Mutating a minibinder against a YhcH/YjgK/YiaL family protein

The starting design is an 87-residue helical minibinder that lays its second helix across strands and loops of the target, a YhcH/YjgK/YiaL family protein from Rikenellaceae. All structures and binding effects here come from computation, not experiment.

Target: MILDSIEQLQNYTAFLPAIEKVVAYMKTIDPKKLPAEKVYIDGENVFVIPSVAKGKGADEAMLEAHNVYADLQVCLGSGETFGWKDRNMCIKPTGEYSSESDIIFFEDQPTTYVSVASNEFVLFMPWDAHAPLIYDGEIVKLIFKIKVG

Starting design: RRYSEDIERFLALIEEGLKKLAGMDPKSRRRQFLQLARMALNKGHNRVYEEVLEPLYKRYLDAGASVEAMLRRFRRARDRLYKALRQ

Predicted complex (target, then binder):
């Protein structure tokens, strides 16, 4: 898991080269005029999902993980908290991995909670189980999906 | 066409997930519905979430509505979404 300010994002291109395309896309956006739907940046290899959602309590957030895509989530609103756990330590799956949705869920308790502030990003790799949408209020973010699998 | 086919297949998976809510207690139904919502949003199917799943969540999960009533309303919302996408 990586948590940093969006100004530092380009420093991670050695780890994940496709981040260069995220940096370039971020220079083109107006945070007051987010796209209504998913935008393909590099076909299925890199795309972004705009998200406006009502936050929920930590007790309603479930750990999820992905196999095909890394999540690079940019906070544009006032904040969001994520639960986190090493996926290899998760022992309570709620069902099978869905290849259609690239998602699996766990009832395991997070071992850490991280708060992502406005103009910060969090990167979740396939080994990062995360419980999203923990916030008292509205969450506004961009979710970049970067193919790694 | 591929986007439209992907949404149709995804909506069929959601319908099967909704059928499984039968006989579940309110907490288990809420959990399952939140998982279906996460599946839609993780694929970027924002209109499926907003136009189909969210209205069902608000109306039926807490009230203990029958699976038949939920499926009927799901199918209406699905058909409206299909019509909108075909403009």
């Amino acid at each position: 898991m990586i948590l940093d300010s969006i100004e530092q994002l380009q420093n991670y291109t050695a780890f994940l080269p496709a981040i260069e395309k995220v940096v370039a896309y971020m220079k083109t956006i107006d945070p007051k005029k987010l796209p209504a739907e998913k935008v393909y940046i590099d076909g299925e290899n890199v795309f972004v999902i705009p998200s406006v959602a009502k936050g929920k309590g930590a007790d309603e957030a479930m750990l999820e993980a992905h196999n095909v895509y890394a999540d690079l989530q940019v906070c544009l609103g006032s904040g969001e908290t994520f639960g986190w756990k090493d996926r290899n330590m998760c022992i309570k799956p709620t069902g099978e991995y869905s290849s259609e949705s690239d998602i699996i869920f766990f009832e395991d308790q997070p071992t850490t909670y991280v708060s992502v502030a406005s103009n910060e990003f969090v990167l979740f790799m396939p080994w990062d189980a995360h419980a999203p949408l923990i916030y008292d209020g509205e969450i506004v973010k961009l979710i970049f999906k970067i193919k790694v699998g | 066409r591929r986007y439209s086919e992907d949404i149709e297949r995804f909506l069929a998976l959601i319908e099967e997930g909704l059928k499984k809510l039968a006989g579940m207690d309110p907490k288990s139904r809420r959990r399952q519905f939140l998982q279906l919502a996460r599946m839609a949003l993780n694929k970027g199917h924002n209109r499926v979430y907003e136009e189909v799943l969210e209205p069902l969540y608000k109306r039926y999960l807490d009230a203990g509505a029958s699976v038949e009533a939920m499926l009927r309303r799901f199918r209406r919302a699905r058909d409206r979404l299909y019509k909108a996408l075909r403009q």

Along helix 2, the binder's R31 and R38 form salt bridges with target E107 and E64. Its Q35 and M39 rest against target F105, N42 hydrogen-bonds to target K145, and K43 lies along target E100 and S101. Helix 1 also reaches target E100, through R9 and L13. Mutations are always in the binder, and each mutant is compared with the working design, the best so far, which at first is the starting design.

1. What happens when R38Q and K43M are made together in helix 2? Result: The pair is predicted to stabilize the complex and becomes the working design. Q38 gives up arginine's salt bridge but hydrogen-bonds to target E64, K56 and the M62 backbone, while staying against target F105 and P132. An amide can both donate and accept hydrogen bonds, which may suit this mixture of charges. M43 keeps lysine's contact with target S101 but loses the hydrogen bonds to target K38 and E100. Neither mutation can be credited alone.

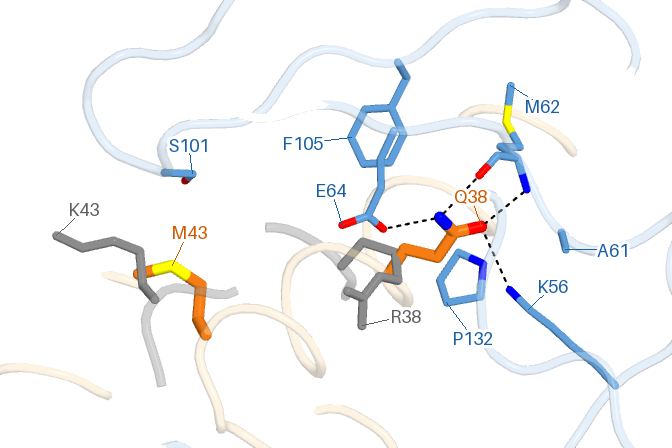
R38Q and K43M near target K56, M62, E64, S101 and F105, with old side chains gray, new ones orange and target residues blue. Each close-up shows one of several predicted models, with close polar atoms joined by dashes; the text goes by what most predictions agree on, which may be fewer bonds.

2. How do aromatic rings fare at the same positions, with Q38F and M43Y? Result: They are predicted to destabilize the complex severely, and both are dropped. The mutant cannot be placed on the target with confidence, so its contacts are unknown. Phenylalanine cannot make glutamine's side-chain hydrogen bonds, and either ring might be too bulky, but these explanations remain guesses.

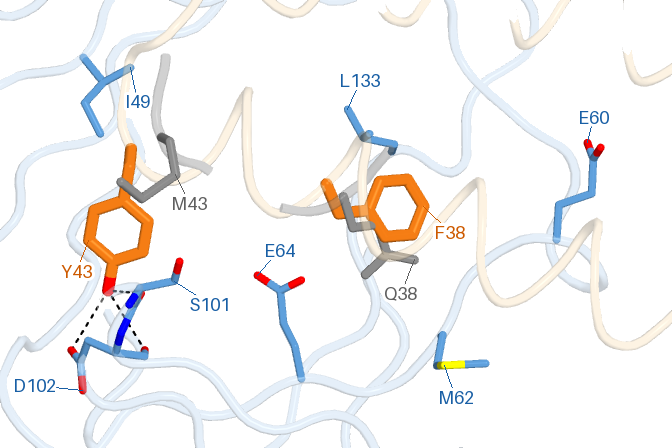
Q38F and M43Y with target M62, E64, S101 and D102.

3. What does a negative charge do in helix 2, with L41E? Result: This mutation is predicted to stabilize the complex, and it joins the working design. Leucine touched target L133. Glutamate keeps that contact, reaches target I143 and forms a salt bridge with target K141, which plausibly outweighs repulsion from the nearby target E64. Elsewhere, binder R2, D6 and E50 gain contacts with target Y40, K38 and K54, respectively, while binder M39 leaves target I103 and F105.

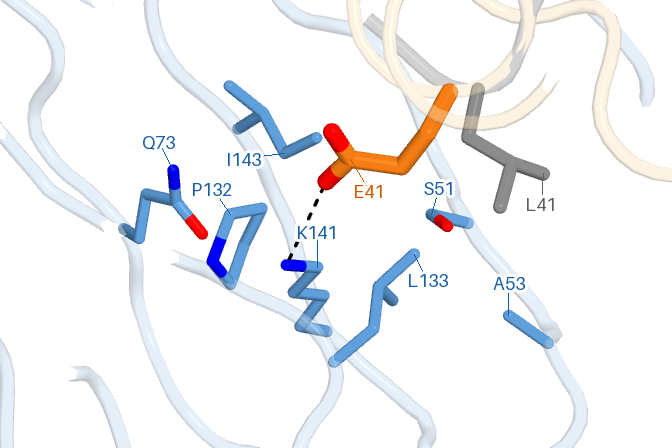
L41E with target L133, K141 and I143.

4. What follows from pairing L21M in helix 1 with N42T in helix 2? Result: The combination is predicted to destabilize the complex and is set aside. Position 21 has no lasting contact with the target as either residue. The shorter T42 keeps asparagine's hydrogen bond to target K145 but loses target I103 and the S101 backbone. This mutant alone cannot tell us which mutation is costly.

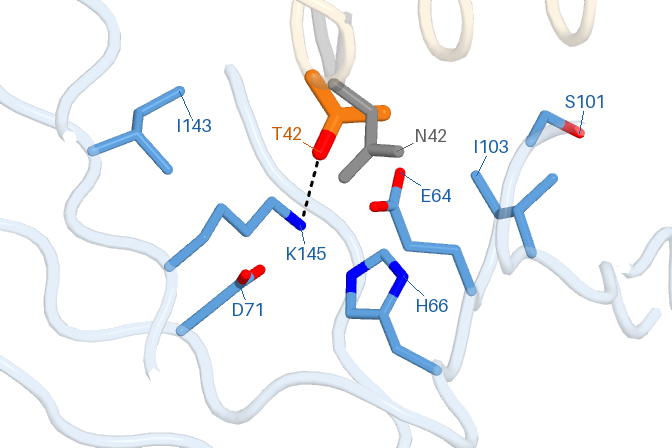
N42T with target S101, I103 and K145.

5. Suppose two helix 2 side chains shrink, with L34A and M39S? Result: A destabilized complex is predicted, so the working design stands. L34 lay against target E60, whereas alanine touches target M62. M39 lay against target S101, whereas serine only grazes target I103 and F105. Smaller side chains probably fill the interface less well, though their separate effects are unknown.

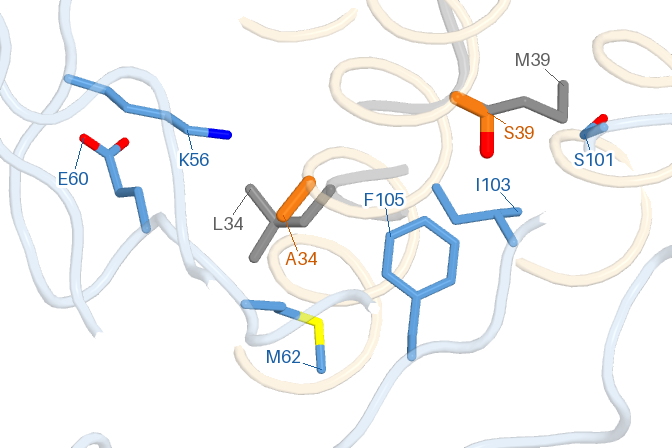
L34A and M39S with target E60, M62, S101, I103 and F105.

6. What if N42T is combined with Y49H in helix 3? Result: Together they are predicted to destabilize the complex greatly, and neither is kept. This time T42 stays against target I103 and hydrogen-bonds to target E64, in place of K145 and the S101 backbone. Binder E41 also loses target I143. Neither residue at position 49 holds a contact with the target, so any effect there is presumably indirect.

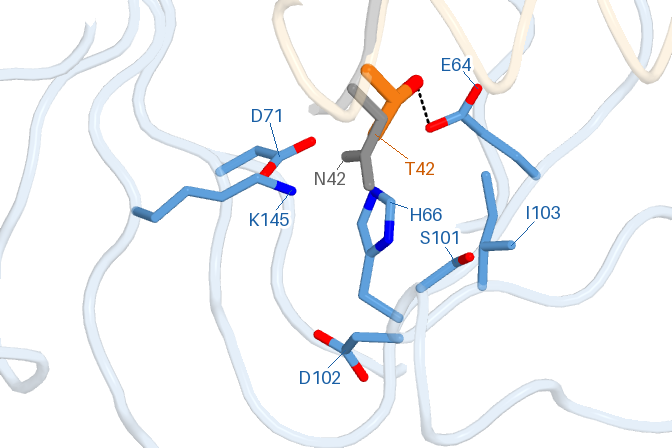
N42T with target E64, S101, I103 and K145.

7. What comes of reversing a charge in helix 3, with K58D? Result: The reversal is predicted to destabilize the complex and is discarded. Neither side chain engages the target, although binder E50 loses its hydrogen bond to the target K54 backbone. Aspartate is a poor helix former and might disturb helix 3, but the contacts offer no clear explanation.

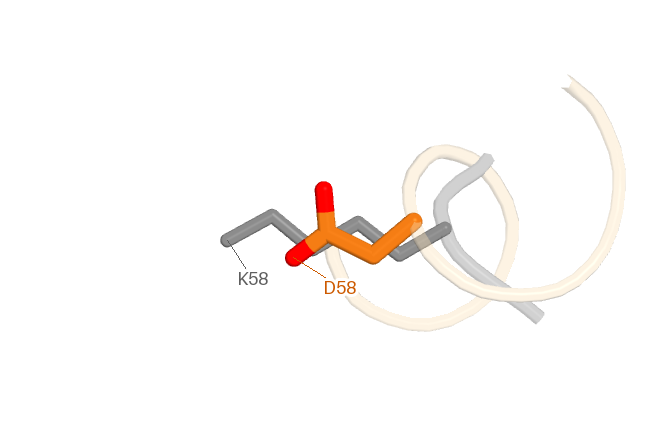
K58D, with no target residue near enough to draw.

8. How does the binder respond to D6L in helix 1 plus R31K in helix 2? Result: The mutant is predicted to destabilize the complex sharply and is not carried forward. Leucine cannot replace the salt bridge from D6 to target K38, and it finds no other partner. K31 still pairs with target E107 but loses the contacts that arginine's broader tip made with target M62 and T94. Either loss could matter.

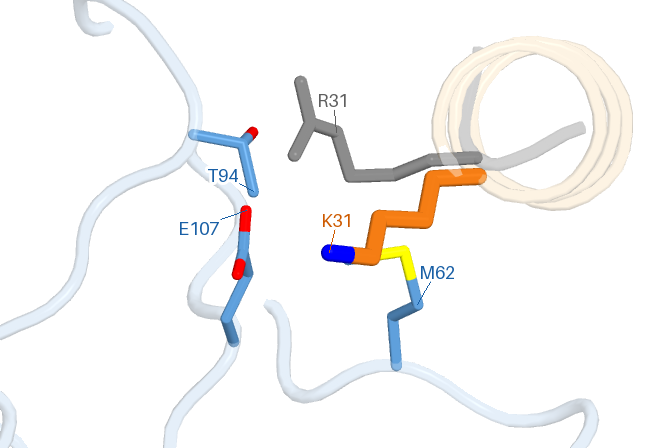
R31K with target M62, T94 and E107.

9. And R2L in helix 1 together with Q38K in helix 2? Result: These are predicted to destabilize the complex by a wide margin, so the working design is unchanged. L2 loses arginine's contact with target Y40. K38 of the binder forms a salt bridge with target E64 and still touches target F105, but gives up target M62 and P132. Binder E41 also loses target L133 and K141. The new salt bridge seems not to make up for what the double mutant loses.

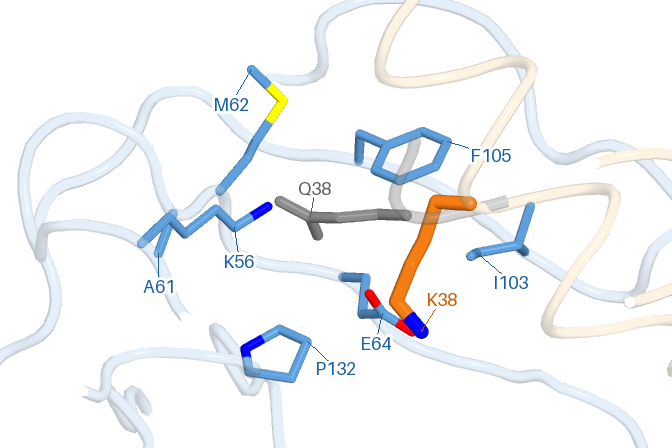
Q38K with target M62, E64, F105 and P132.

10. What does exchanging an acid for its amide do, with E41Q in helix 2? Result: The exchange is predicted to destabilize the complex, and glutamate stays. Q41 still touches target L133 and makes backbone hydrogen bonds involving target S51 and K54, but loses target I143 and the salt bridge to target K141. Binder N42 also slips from target S101 and I103. Since the side chains are similar in size, the charge appears to be worth its repulsion with target E64.

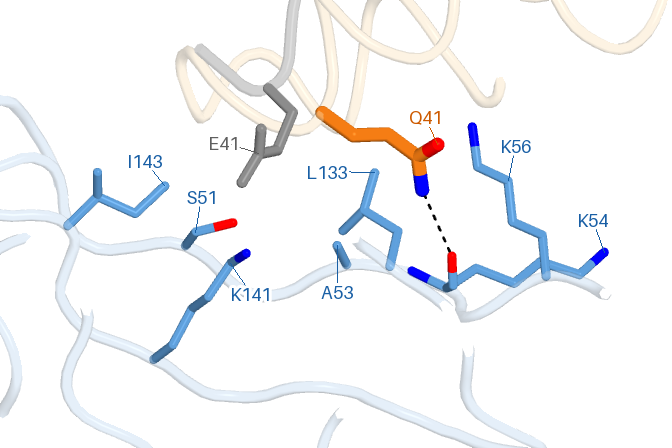
E41Q with target S51, K54, L133, K141 and I143.

11. What about Y3R, near the start of helix 1? Result: Predicted stability is essentially unchanged, and the mutation is not adopted. Tyrosine rested against target E37, and arginine does the same while adding a salt bridge. An ion pair at the edge of an interface competes with water, which may be why this one earns so little.

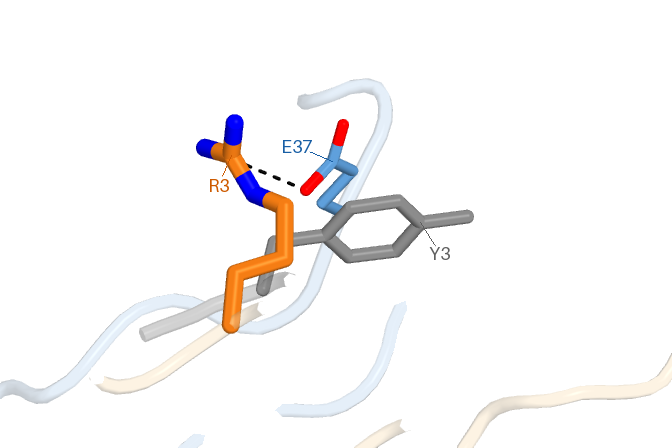
Y3R with target E37.

12. How does a branched hydrophobic side chain do in helix 2, with E41I? Result: Isoleucine is predicted to destabilize the complex and is passed over. It keeps target L133 but loses target I143 and K141. A salt bridge appears between binder R30 and target D59, while that between binder D6 and target K38 disappears. Leucine, glutamine and isoleucine all reach L133 and all trail glutamate, suggesting that reaching K141 and I143 sets glutamate apart.

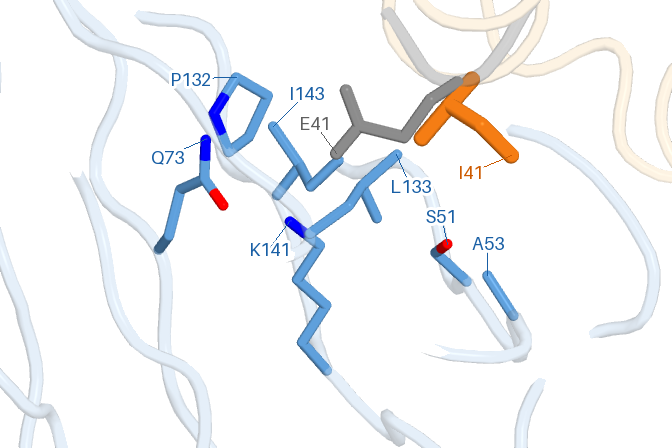
E41I with target L133, K141 and I143.

13. What is the effect of Q35M in helix 2? Result: It is predicted neither to stabilize nor to destabilize the complex appreciably, so Q35 remains. Methionine lies against target M62 and F105 as glutamine did, and replaces the hydrogen bond to target T94 with a nonpolar contact. Filling this space seems to matter more than the hydrogen bond.

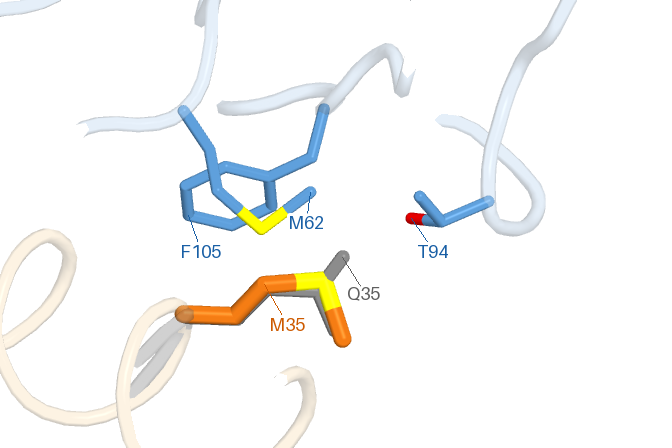
Q35M with target M62, T94 and F105.

14. What does a charge reversal do in helix 4, with R73E? Result: The predicted stability of the complex hardly moves, and R73 is retained. Neither side chain makes a lasting contact with the target, so this position probably lies too far away for its charge to count.

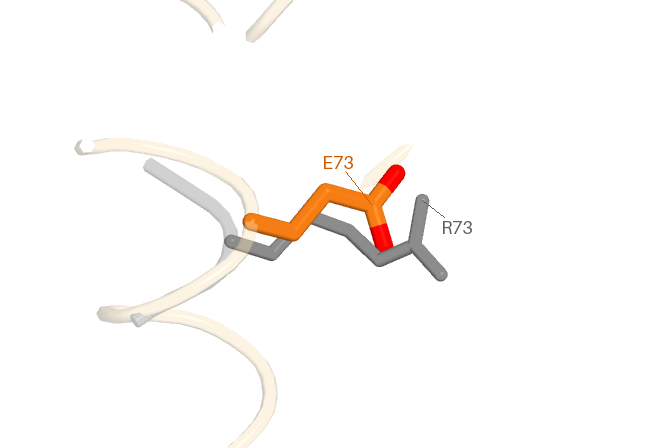
R73E, with no target residue in range to draw.

15. How does N42T in helix 2 behave by itself? Result: Alone, it leaves the complex about as stable in the prediction, and it is not taken up. Threonine keeps the hydrogen bond to target K145 and trades target S101 and I103 for target H66. The setbacks in mutants 4 and 6 therefore probably come from L21M and Y49H, or from their combination with T42, even though neither position touches the target.

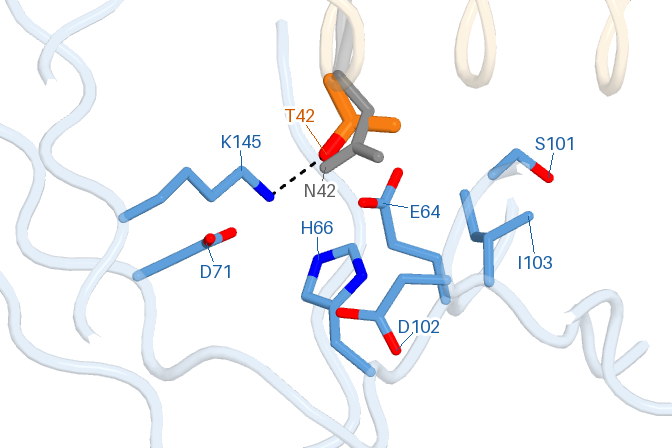
N42T with target H66, S101, I103 and K145.

16. What happens when a helix 2 side chain grows, with A37L? Result: No clear change in stability is predicted, and alanine stays. A37 made no regular contact, and leucine just brushes target K56. Binder R30 gains target D59, while binder L13 and M39 lose target E100 and S101. The gains and losses may simply cancel.

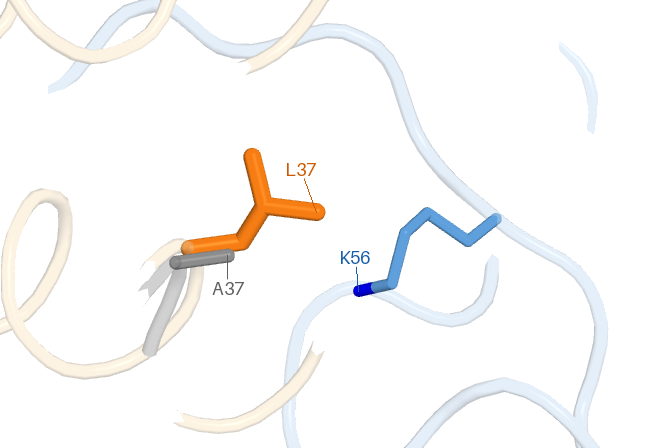
A37L with target K56.

17. What comes of shortening an acid in helix 3, with E50D? Result: The complex is predicted to be about equally stable, so the working design stands. Aspartate loses glutamate's hydrogen bond to the target K54 backbone and gains nothing in return. That bond thus seems dispensable, and its loss is an unlikely explanation for mutant 7.

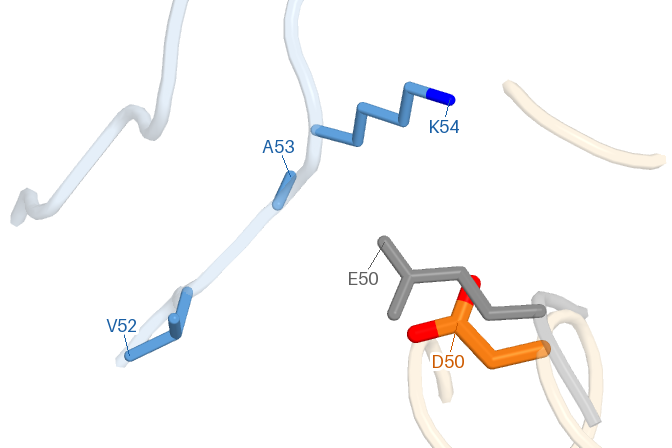
E50D with target V52, A53 and K54.

18. How does a large ring fare in helix 1, with R2W? Result: Predicted stability stays much the same, and the mutation is left out. Tryptophan loses arginine's contact with target Y40 and settles against nothing else on the target. That contact appears to be worth little, which points toward Q38K in mutant 9, although R2L was never tested alone.

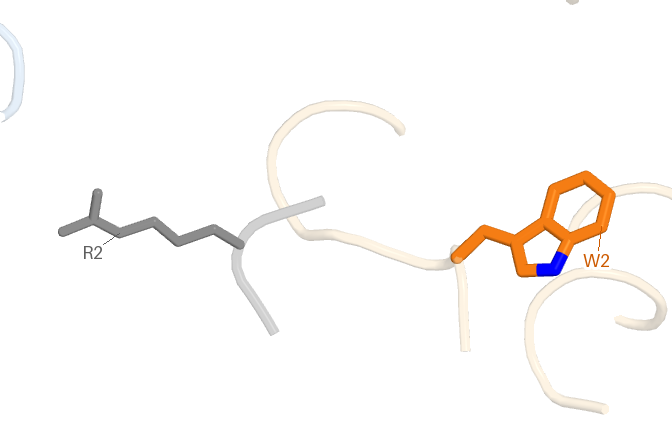
R2W, with the old binder laid onto the new pose and no target residue close enough to draw.

The best design overall is mutant 3, carrying R38Q, L41E and K43M. Together these are predicted to stabilize the complex greatly relative to the start, and the interface is modelled with confidence.

Final design: RRYSEDIERFLALIEEGLKKLAGMDPKSRRRQFLQLAQMAENMGHNRVYEEVLEPLYKRYLDAGASVEAMLRRFRRARDRLYKALRQ

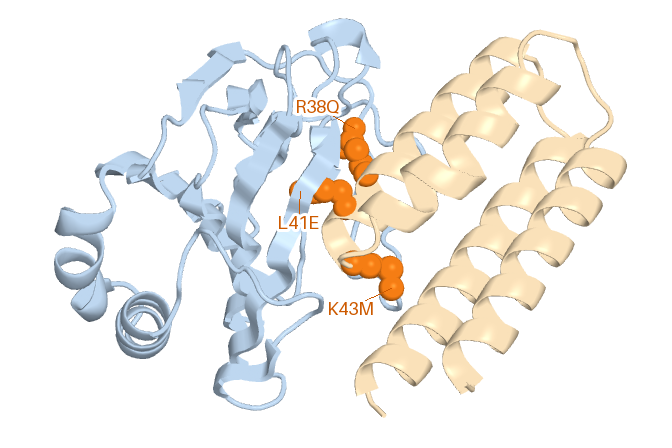
The whole final complex, with the target pale blue, the binder pale orange and side chains that differ from the start as orange spheres.

What, then, does this target want? The predictions favor an interface carried by binder helix 2. The clearest preference is for glutamate at 41, lying against target L133 and I143 and pairing with target K141. At 38 they favor glutamine, which hydrogen-bonds to target E64 and the M62 backbone while covering F105 and P132, though it was only tested alongside other mutations, including methionine at 43. Position 35 accepts glutamine or methionine against target M62 and F105, and position 42 accepts a small polar residue that reaches target K145.

On the evidence of paired mutations, the predictions also favor keeping R31 by target E107, D6 by target K38, and substantial side chains at 34 and 39. They weigh against uncharged residues at 41, aromatic rings at 38 and 43 together, and probably lysine at 38. Peripheral changes at 2, 3, 37, 50 and 73 can be tolerated but bring no predicted gain. Positions without target contacts still call for care, as 58 and possibly 21 and 49 show.